Researcher: The target is a DUF4398 domain-containing protein from Gammaproteobacteria: MKIYSGLIVLYLCVLGLGGCNQNSNQYLFSHPRRFHQILLRCASLPFSQAVANDQCRSAGLYMHSLIEAVGGDKLMYNPQAFGGDILQAEMDAGSLQIRVDALKKQIIQQPQDANLLDQLHLAEQALQQQQQKIEIMTRLAAINEGM

The starting design is a 70-residue minibinder: MTEKEKKNKKFDEFLKEQGLTREEFYELIDKSEISALDKFQLIEIVDNYEPDDVEYLFEKIKKILKEAKK

Predicted starting complex, target first:
Amino acid sequence: MKIYSGLIVLYLCVLGLGGCNQNSNQYLFSHPRRFHQILLRCASLPFSQAVANDQCRSAGLYMHSLIEAVGGDKLMYNPQAFGGDILQAEMDAGSLQIRVDALKKQIIQQPQDANLLDQLHLAEQALQQQQQKIEIMTRLAAINEGM
Amino acid sequence: MTEKEKKNKKFDEFLKEQGLTREEFYELIDKSEISALDKFQLIEIVDNYEPDDVEYLFEKIKKILKEAKK
Repeated sequence: MKIYSGLIVLYLCVLGLGGCNQNSNQYLFSHPRRFHQILLRCASLPFSQAVANDQCRSAGLYMHSLIEAVGGDKLMYNPQAFGGDILQAEMDAGSLQIRVDALKKQIIQQPQDANLLDQLHLAEQALQQQQQKIEIMTRLAAINEGM
Repeated sequence: MTEKEKKNKKFDEFLKEQGLTREEFYELIDKSEISALDKFQLIEIVDNYEPDDVEYLFEKIKKILKEAKK
């Protein structure tokens, strides 16, 4: 399951098609407030109840998938290193935004250049994926520090 | 025997080697101050036990038992 980080999150949502209920990865990805509520409730349950609860088990699987998607194994044993990874990801998003802005300016001068348009679309997709990765990493860090 | 039943048996054997039943282990988790992330990781481990989980489990059992002394 180690493809592109942003594509892995989207890919996991598609692979969750087998779960046509409110516990599927696709559902949890598209309903982040509900995911958060499930985490809060499951964290408050006695462990014997949480481990037997389908909703808590599905939420746990989804969290594990997110950890794998963003290379978050460090969060389990080295939270400072994971915080550094978030900072680096934020810097990379800034660089992508600068590239997107530069391409937009070039396209104003050459609006029918198919190569520039393709480069812009790829850069915008990369920026969106990087922003999604940062959001996931930030949520994982917040979960680890206390819900 | 299904793959899940084999994994459950191996997990129960691991706990027995630590001197624990499932019920005792669950009670220790509830008395501990483990993070929510660790709690969800333990749910996954109980549901889908793998041999690679042993190192993580040893570290968490040690932490949980230390906290239970408070």

Where do they meet?

Modeller: On a mostly helical surface of the target. Binder helix 3 lies against target residues including A43, F47, V51, R57, M63 and H64. Helix 2 also meets target F47, and helix 4 reaches target M76. All structures and binding changes here come from computation, not laboratory measurement.

Researcher: Is binding to the target preserved with the binder substitution K39I?

Modeller: No, it's predicted to be greatly reduced. Binder K39, in helix 3, hydrogen-bonds to the backbone of target A43 and L45 and rests against A43 and F47. Isoleucine's side chain cannot make those bonds, which may explain the loss, but the variant has no reliable placement to inspect. The starting sequence remains the working design.

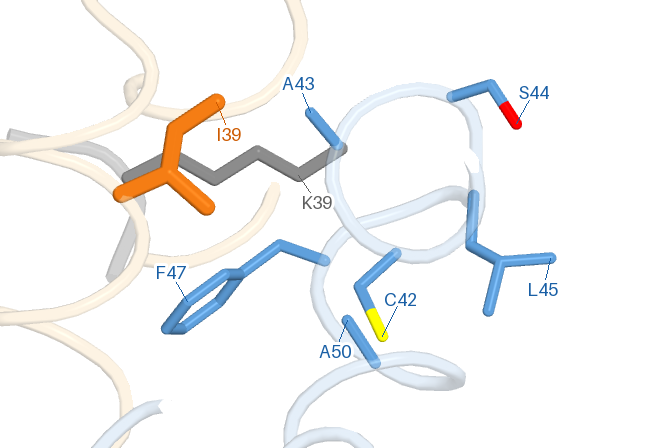
K39I beside target A43, L45 and F47, with the old side chain gray, the new one orange and target residues blue. The close-ups each come from a single predicted structure, whose polar contacts are dashed; a bond that most other predictions lack is treated as absent in the text.

Researcher: Could E44H cost the binder some of its grip?

Modeller: No, the modelled grip tightens. Glutamate at this helix 3 position touches target H64, whereas histidine reaches both L61 and H64. Its ring plausibly offers a broader packing surface, though neighbouring contacts also shift, with binder F40 gaining target A59. E44H enters the working design.

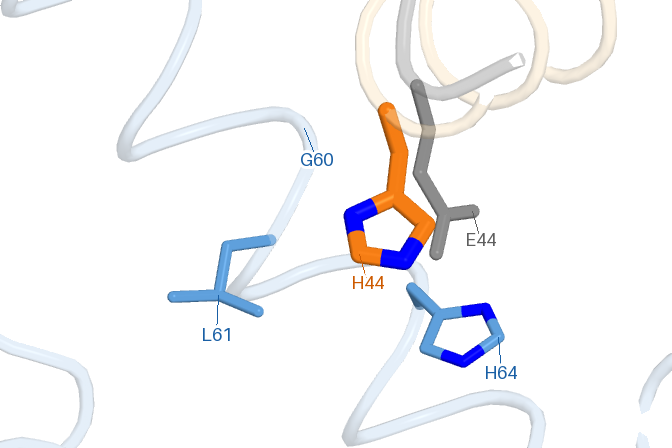
E44H with target G60, L61 and H64.

Researcher: Is binding lost with Q41V and D47L together?

Modeller: Yes, predicted binding declines sharply. In helix 3, position 41 trades target I67 for M76. Leucine at 47 touches target V51 and R57 but cannot keep aspartate's salt bridge to R57, and binder Y26 and V46 both lose target V51. This step cannot separate the two substitutions, and neither is kept.

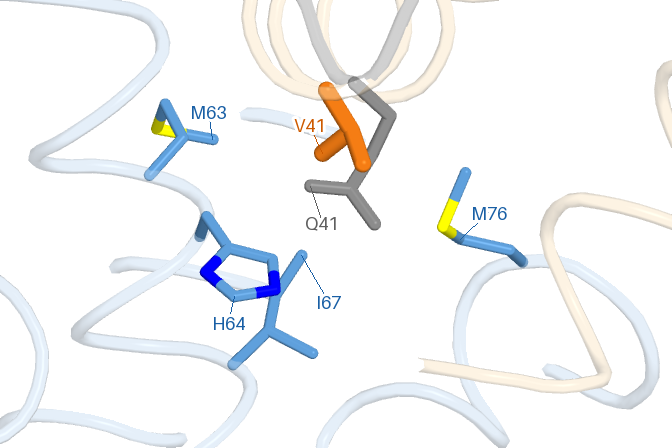
Q41V among target M63, H64, I67 and M76.

Researcher: Does H44N weaken or strengthen the association?

Modeller: It weakens it in the prediction. Asparagine touches target G60 and L61 but gives up histidine's contact with H64. The smaller side chain seems unable to span L61 and H64 together, so histidine stays.

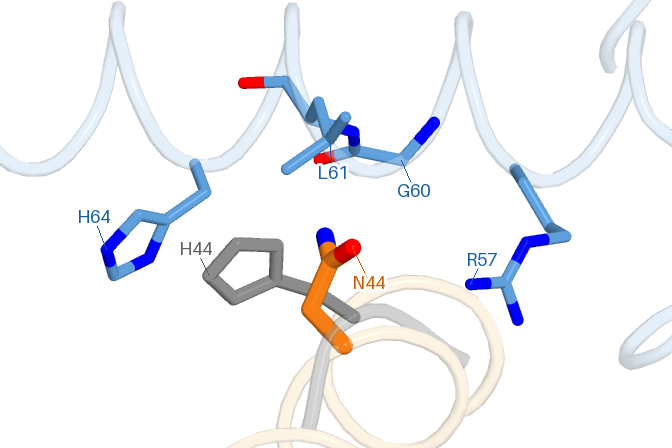
H44N near target R57, G60, L61 and H64.

Researcher: Does E55P with E59R represent an improvement in binding?

Modeller: Yes, a predicted improvement. Both sit in helix 4, where neither glutamate has a lasting target contact. Proline at 55 has none either, but the long arginine at 59 reaches target Y77. Arginine often lies well against aromatic rings, making this a plausible contributor, although neither substitution is tested alone. Both join E44H in the working design.

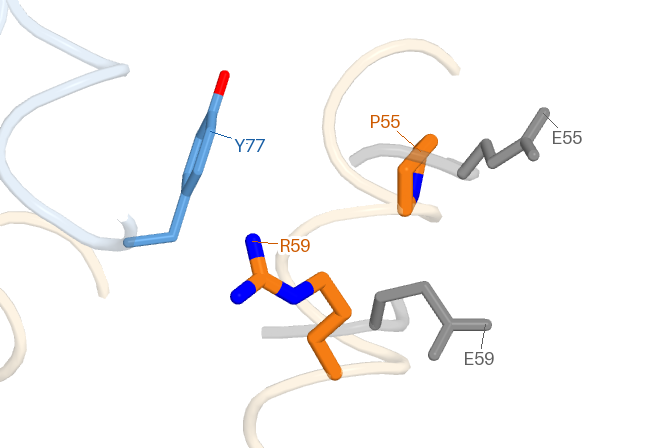
E59R and E55P with target Y77, the old binder laid onto the new pose.

Researcher: Tell me whether D47N leaves binding better or worse than in the working design.

Modeller: Neither; computed binding looks about equal. Asparagine loses the salt bridge to target R57 but still lies against it, and adds a hydrogen bond to the backbone of target V51. Either the new bond compensates or the salt bridge contributes little. The working design keeps D47.

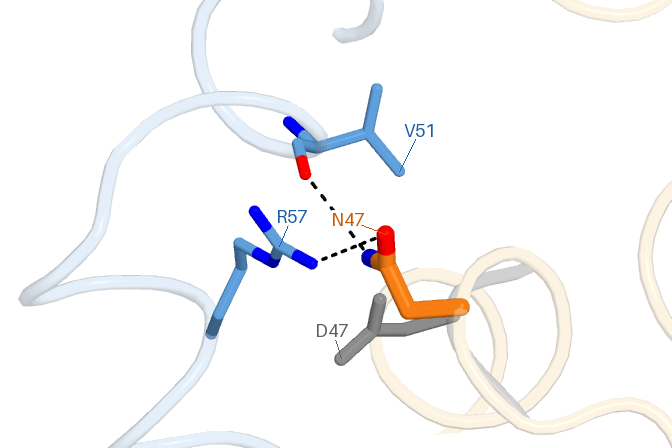
D47N beside target V51 and R57.

Researcher: Is binding preserved in the variant with K39L and I43Q?

Modeller: No, it's predicted to fall steeply, and no dependable bound arrangement emerges. Leucine cannot supply lysine's hydrogen bonds to the target backbone. Glutamine puts a polar group where binder I43, one turn along helix 3, nestles among target F47, V51, C56 and R57. Either could be costly, and both are dropped.

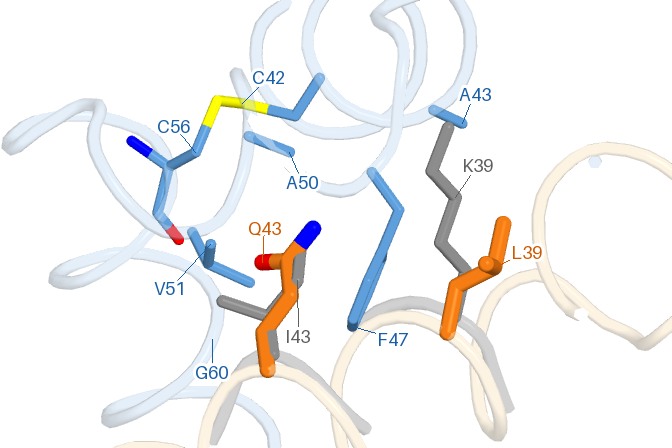
K39L and I43Q near target A43, F47, V51 and C56.

Researcher: Could K39I cost some grip when made in the present working design?

Modeller: Yes, the predicted grip loosens. This time there is a pose to read: isoleucine keeps target A43 but loses F47 and the backbone hydrogen bonds to A43 and L45. Lysine probably suits this spot because its carbon chain packs while its amino tip bonds to backbone oxygens. It is retained.

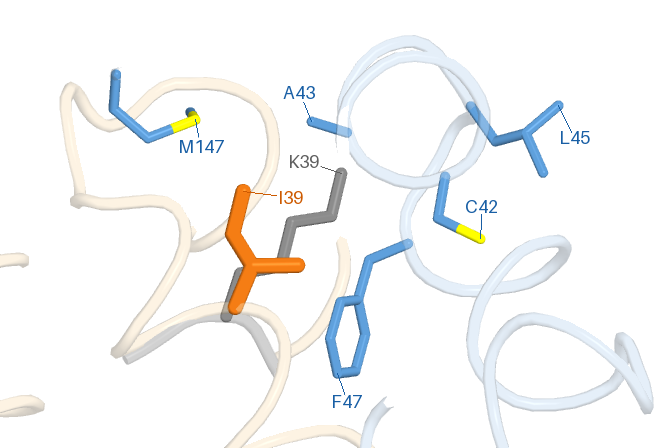
K39I with target C42, A43, L45, F47 and M147.

Researcher: Is binding lost with D30W and R59L?

Modeller: Yes, modelled binding declines. Binder D30, in helix 2, touches target P46 and F47 and hydrogen-bonds to the F47 backbone. The bulky tryptophan instead bonds to the backbone of target L45 and lies against A43, F47 and A50. Leucine at 59 loses target Y77. The binder also shifts, with its Y26 leaving target S48 and V51 and its I29 leaving target F47. The new contacts apparently fail to repay the old, and neither substitution is kept.

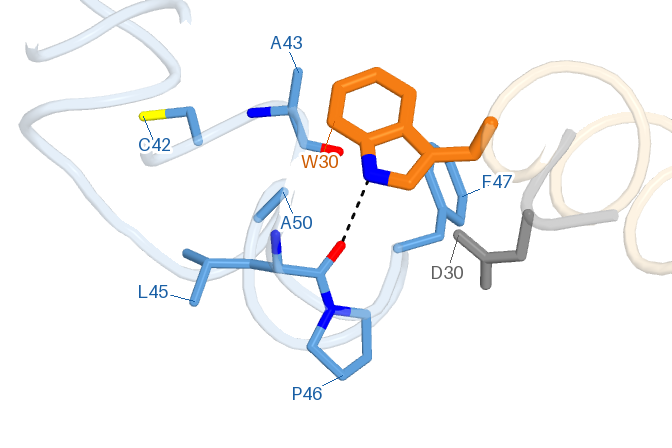
D30W near target A43, L45, P46, F47 and A50.

Researcher: Does H44E weaken or strengthen the association?

Modeller: It is predicted to weaken it. Histidine now touches target G60, L61 and H64, and returning to glutamate loses L61. This mirrors the earlier E44H step and supports a role for that contact. Histidine stays.

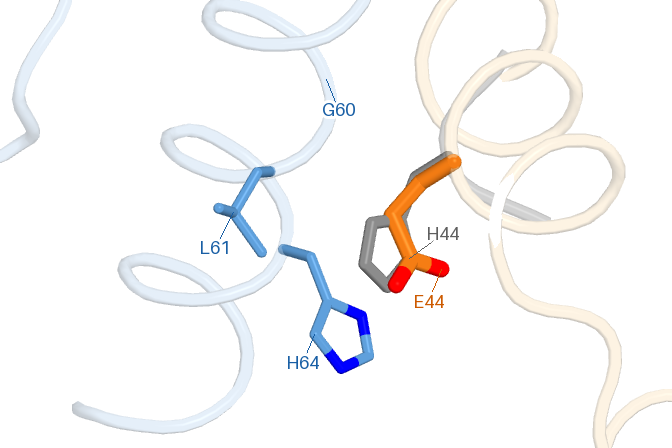
H44E beside target G60, L61 and H64.

Researcher: Does L42K improve binding?

Modeller: No, it's a predicted regression. Leucine and lysine at this helix 3 position both touch target F47, so the contacts don't explain it. A charge may be unwelcome beside that nonpolar ring. The binder keeps L42.

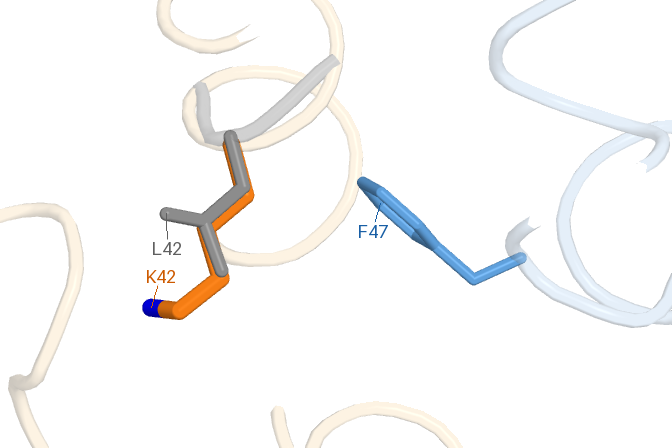
L42K next to target F47.

Researcher: Tell me whether I29Q with K60V leaves binding better or worse.

Modeller: Far worse, by prediction, with no trustworthy pose. Binder I29, in helix 2, rests against target F47, while K60, in helix 4, only grazes target M76. Losing nonpolar cover for F47 is the likelier cause, but the pair leaves that unsettled. Neither is carried forward.

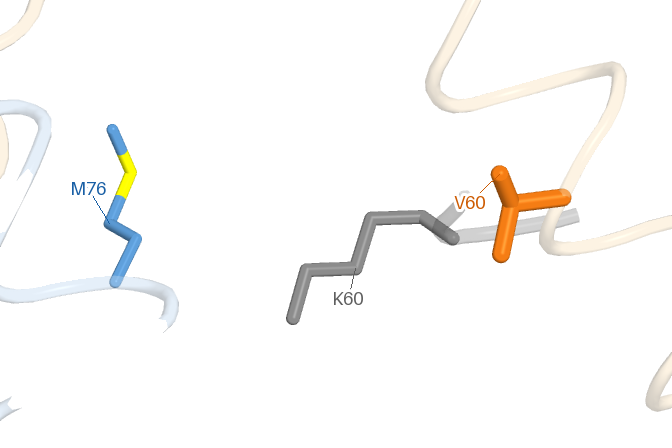
K60V near target M76, the variant laid onto the earlier design's pose.

Researcher: Is binding preserved with K39F and I43W?

Modeller: No, computed binding is much reduced. Phenylalanine touches target C42, A43, F47 and A50 but lacks lysine's backbone hydrogen bonds. Tryptophan keeps target F47, V51 and R57 but loses C56, and binder H44 comes away from target G60 and L61. The two large rings may keep helix 3 from seating well. The working design is unchanged.

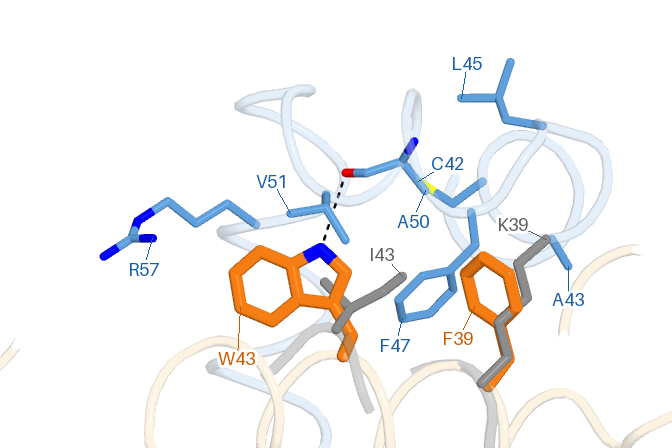
K39F and I43W among target A43, L45, F47, V51 and R57.

Researcher: Could H44K cost the binder some grip?

Modeller: Yes, the modelled grip loosens. Lysine holds on to target H64 but loses G60 and L61. A flexible, charged chain seems a poor replacement for the compact ring, so histidine remains.

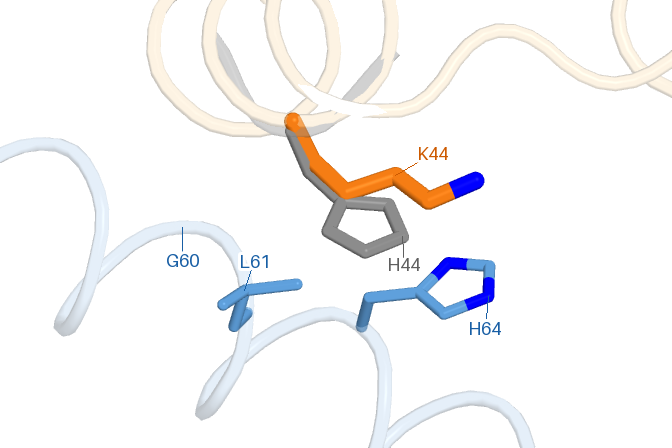
H44K with target G60, L61 and H64.

Researcher: Is binding lost with I43Y?

Modeller: Yes, predicted binding drops heavily. Tyrosine keeps target F47, adds A50 and hydrogen-bonds to the C42 backbone, but abandons V51, C56 and R57. Binder K39 also loses target F47, and binder H44 loses target G60 and L61. New hydrogen bonds apparently cannot make up for a poorer fit, and isoleucine stays.

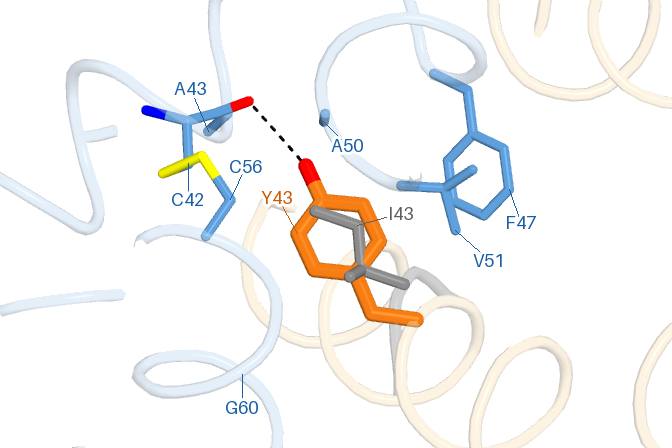
I43Y among target C42, F47, A50, V51 and C56.

Researcher: Does K39G with R59M weaken or strengthen the association?

Modeller: It weakens it greatly in the prediction, leaving the binder's placement uncertain. Glycine removes the side chain that bonds to target A43 and L45, and may loosen helix 3. Methionine replaces the arginine that meets target Y77. Their shares of the loss are unknown, and both are discarded.

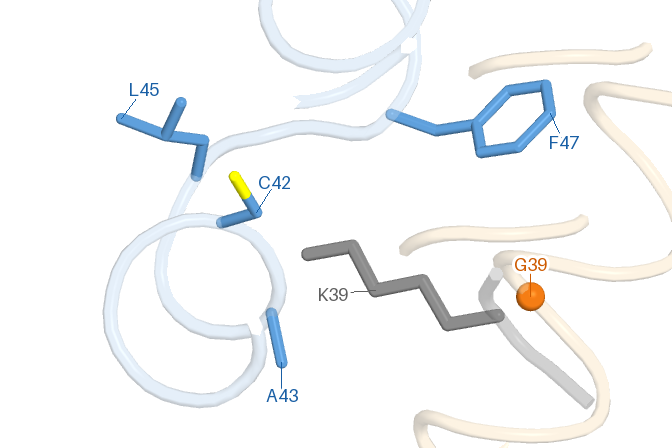
K39G beside target C42, A43, L45 and F47.

Researcher: Does I29E represent an improvement?

Modeller: No, a large predicted regression, without a credible bound pose. A charged group replaces the isoleucine lying against target F47. Because this substitution comes alone, it shows that position 29 matters in the predictions, probably as nonpolar cover for that ring. The binder keeps I29.

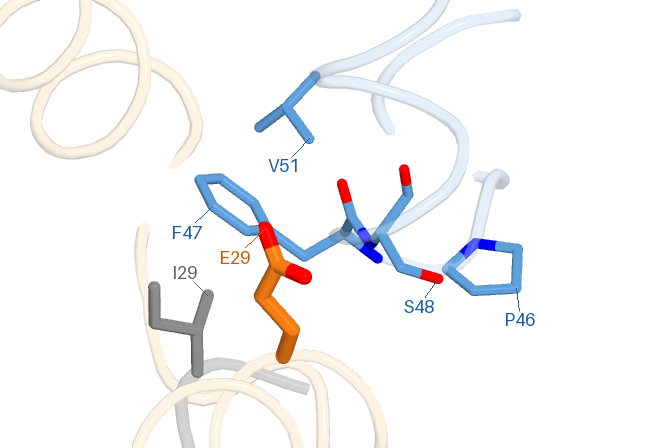
I29E near target P46, F47, S48 and V51, the variant laid onto the earlier design's pose.

Researcher: Tell me whether H44Q leaves binding better or worse than in the working design.

Modeller: Much worse, as modelled. Glutamine keeps target H64 and loses G60 and L61, again suggesting that spanning L61 and H64 matters. Lysine loses the same contacts at a smaller cost, so they don't explain the size of this drop. Histidine is retained.

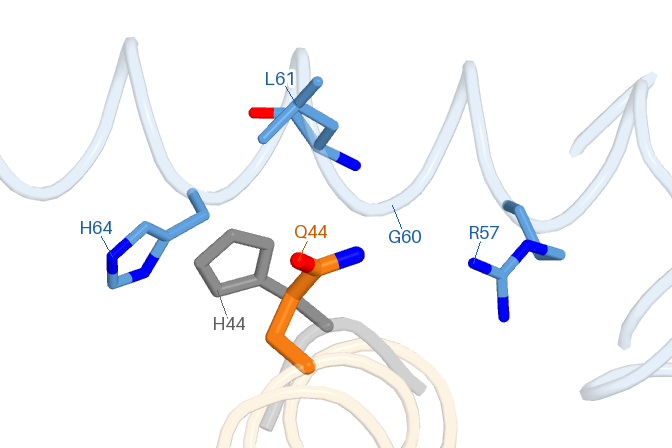
H44Q with target R57, G60, L61 and H64.

Researcher: Which design comes out best overall?

Modeller: The one carrying E44H, E55P and E59R, which is predicted to bind far better than the start and has a confidently modelled interface: MTEKEKKNKKFDEFLKEQGLTREEFYELIDKSEISALDKFQLIHIVDNYEPDDVPYLFRKIKKILKEAKK

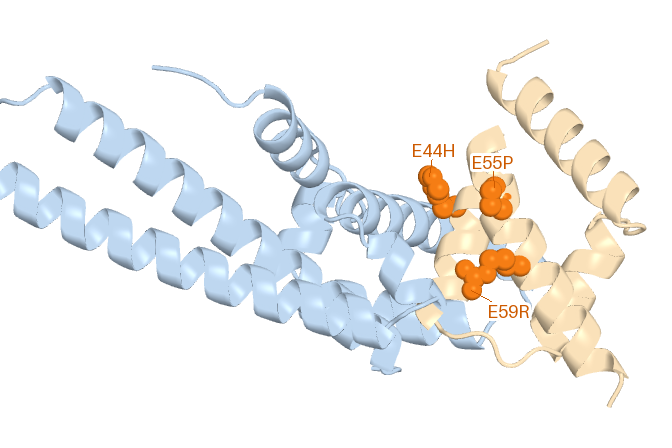
The final complex, with the target pale blue, the binder pale orange and the E44H, E55P and E59R side chains as orange spheres.

Researcher: What does this target want from a binder?

Modeller: The predictions favor nonpolar side chains around target F47, especially binder I29, L42 and I43. They disfavor glutamate at 29, lysine at 42 and a large ring at 43. At binder position 39 they favor lysine, which both packs and hydrogen-bonds to the target backbone. At 44 they favor histidine, the only residue tried that touches target L61 and H64 together.

In helix 4 they favor P55 and R59 as a pair, with the arginine against target Y77. Binder position 47 accepts aspartate or asparagine, while the evidence for keeping D30 and Q41 comes only from paired substitutions. Binder Y26, L37, F40, V46 and Y56 supply further packing but are never varied. Above all, the predictions favor keeping helix 3 closely seated, without trading its existing contacts for extra bulk or a new hydrogen bond.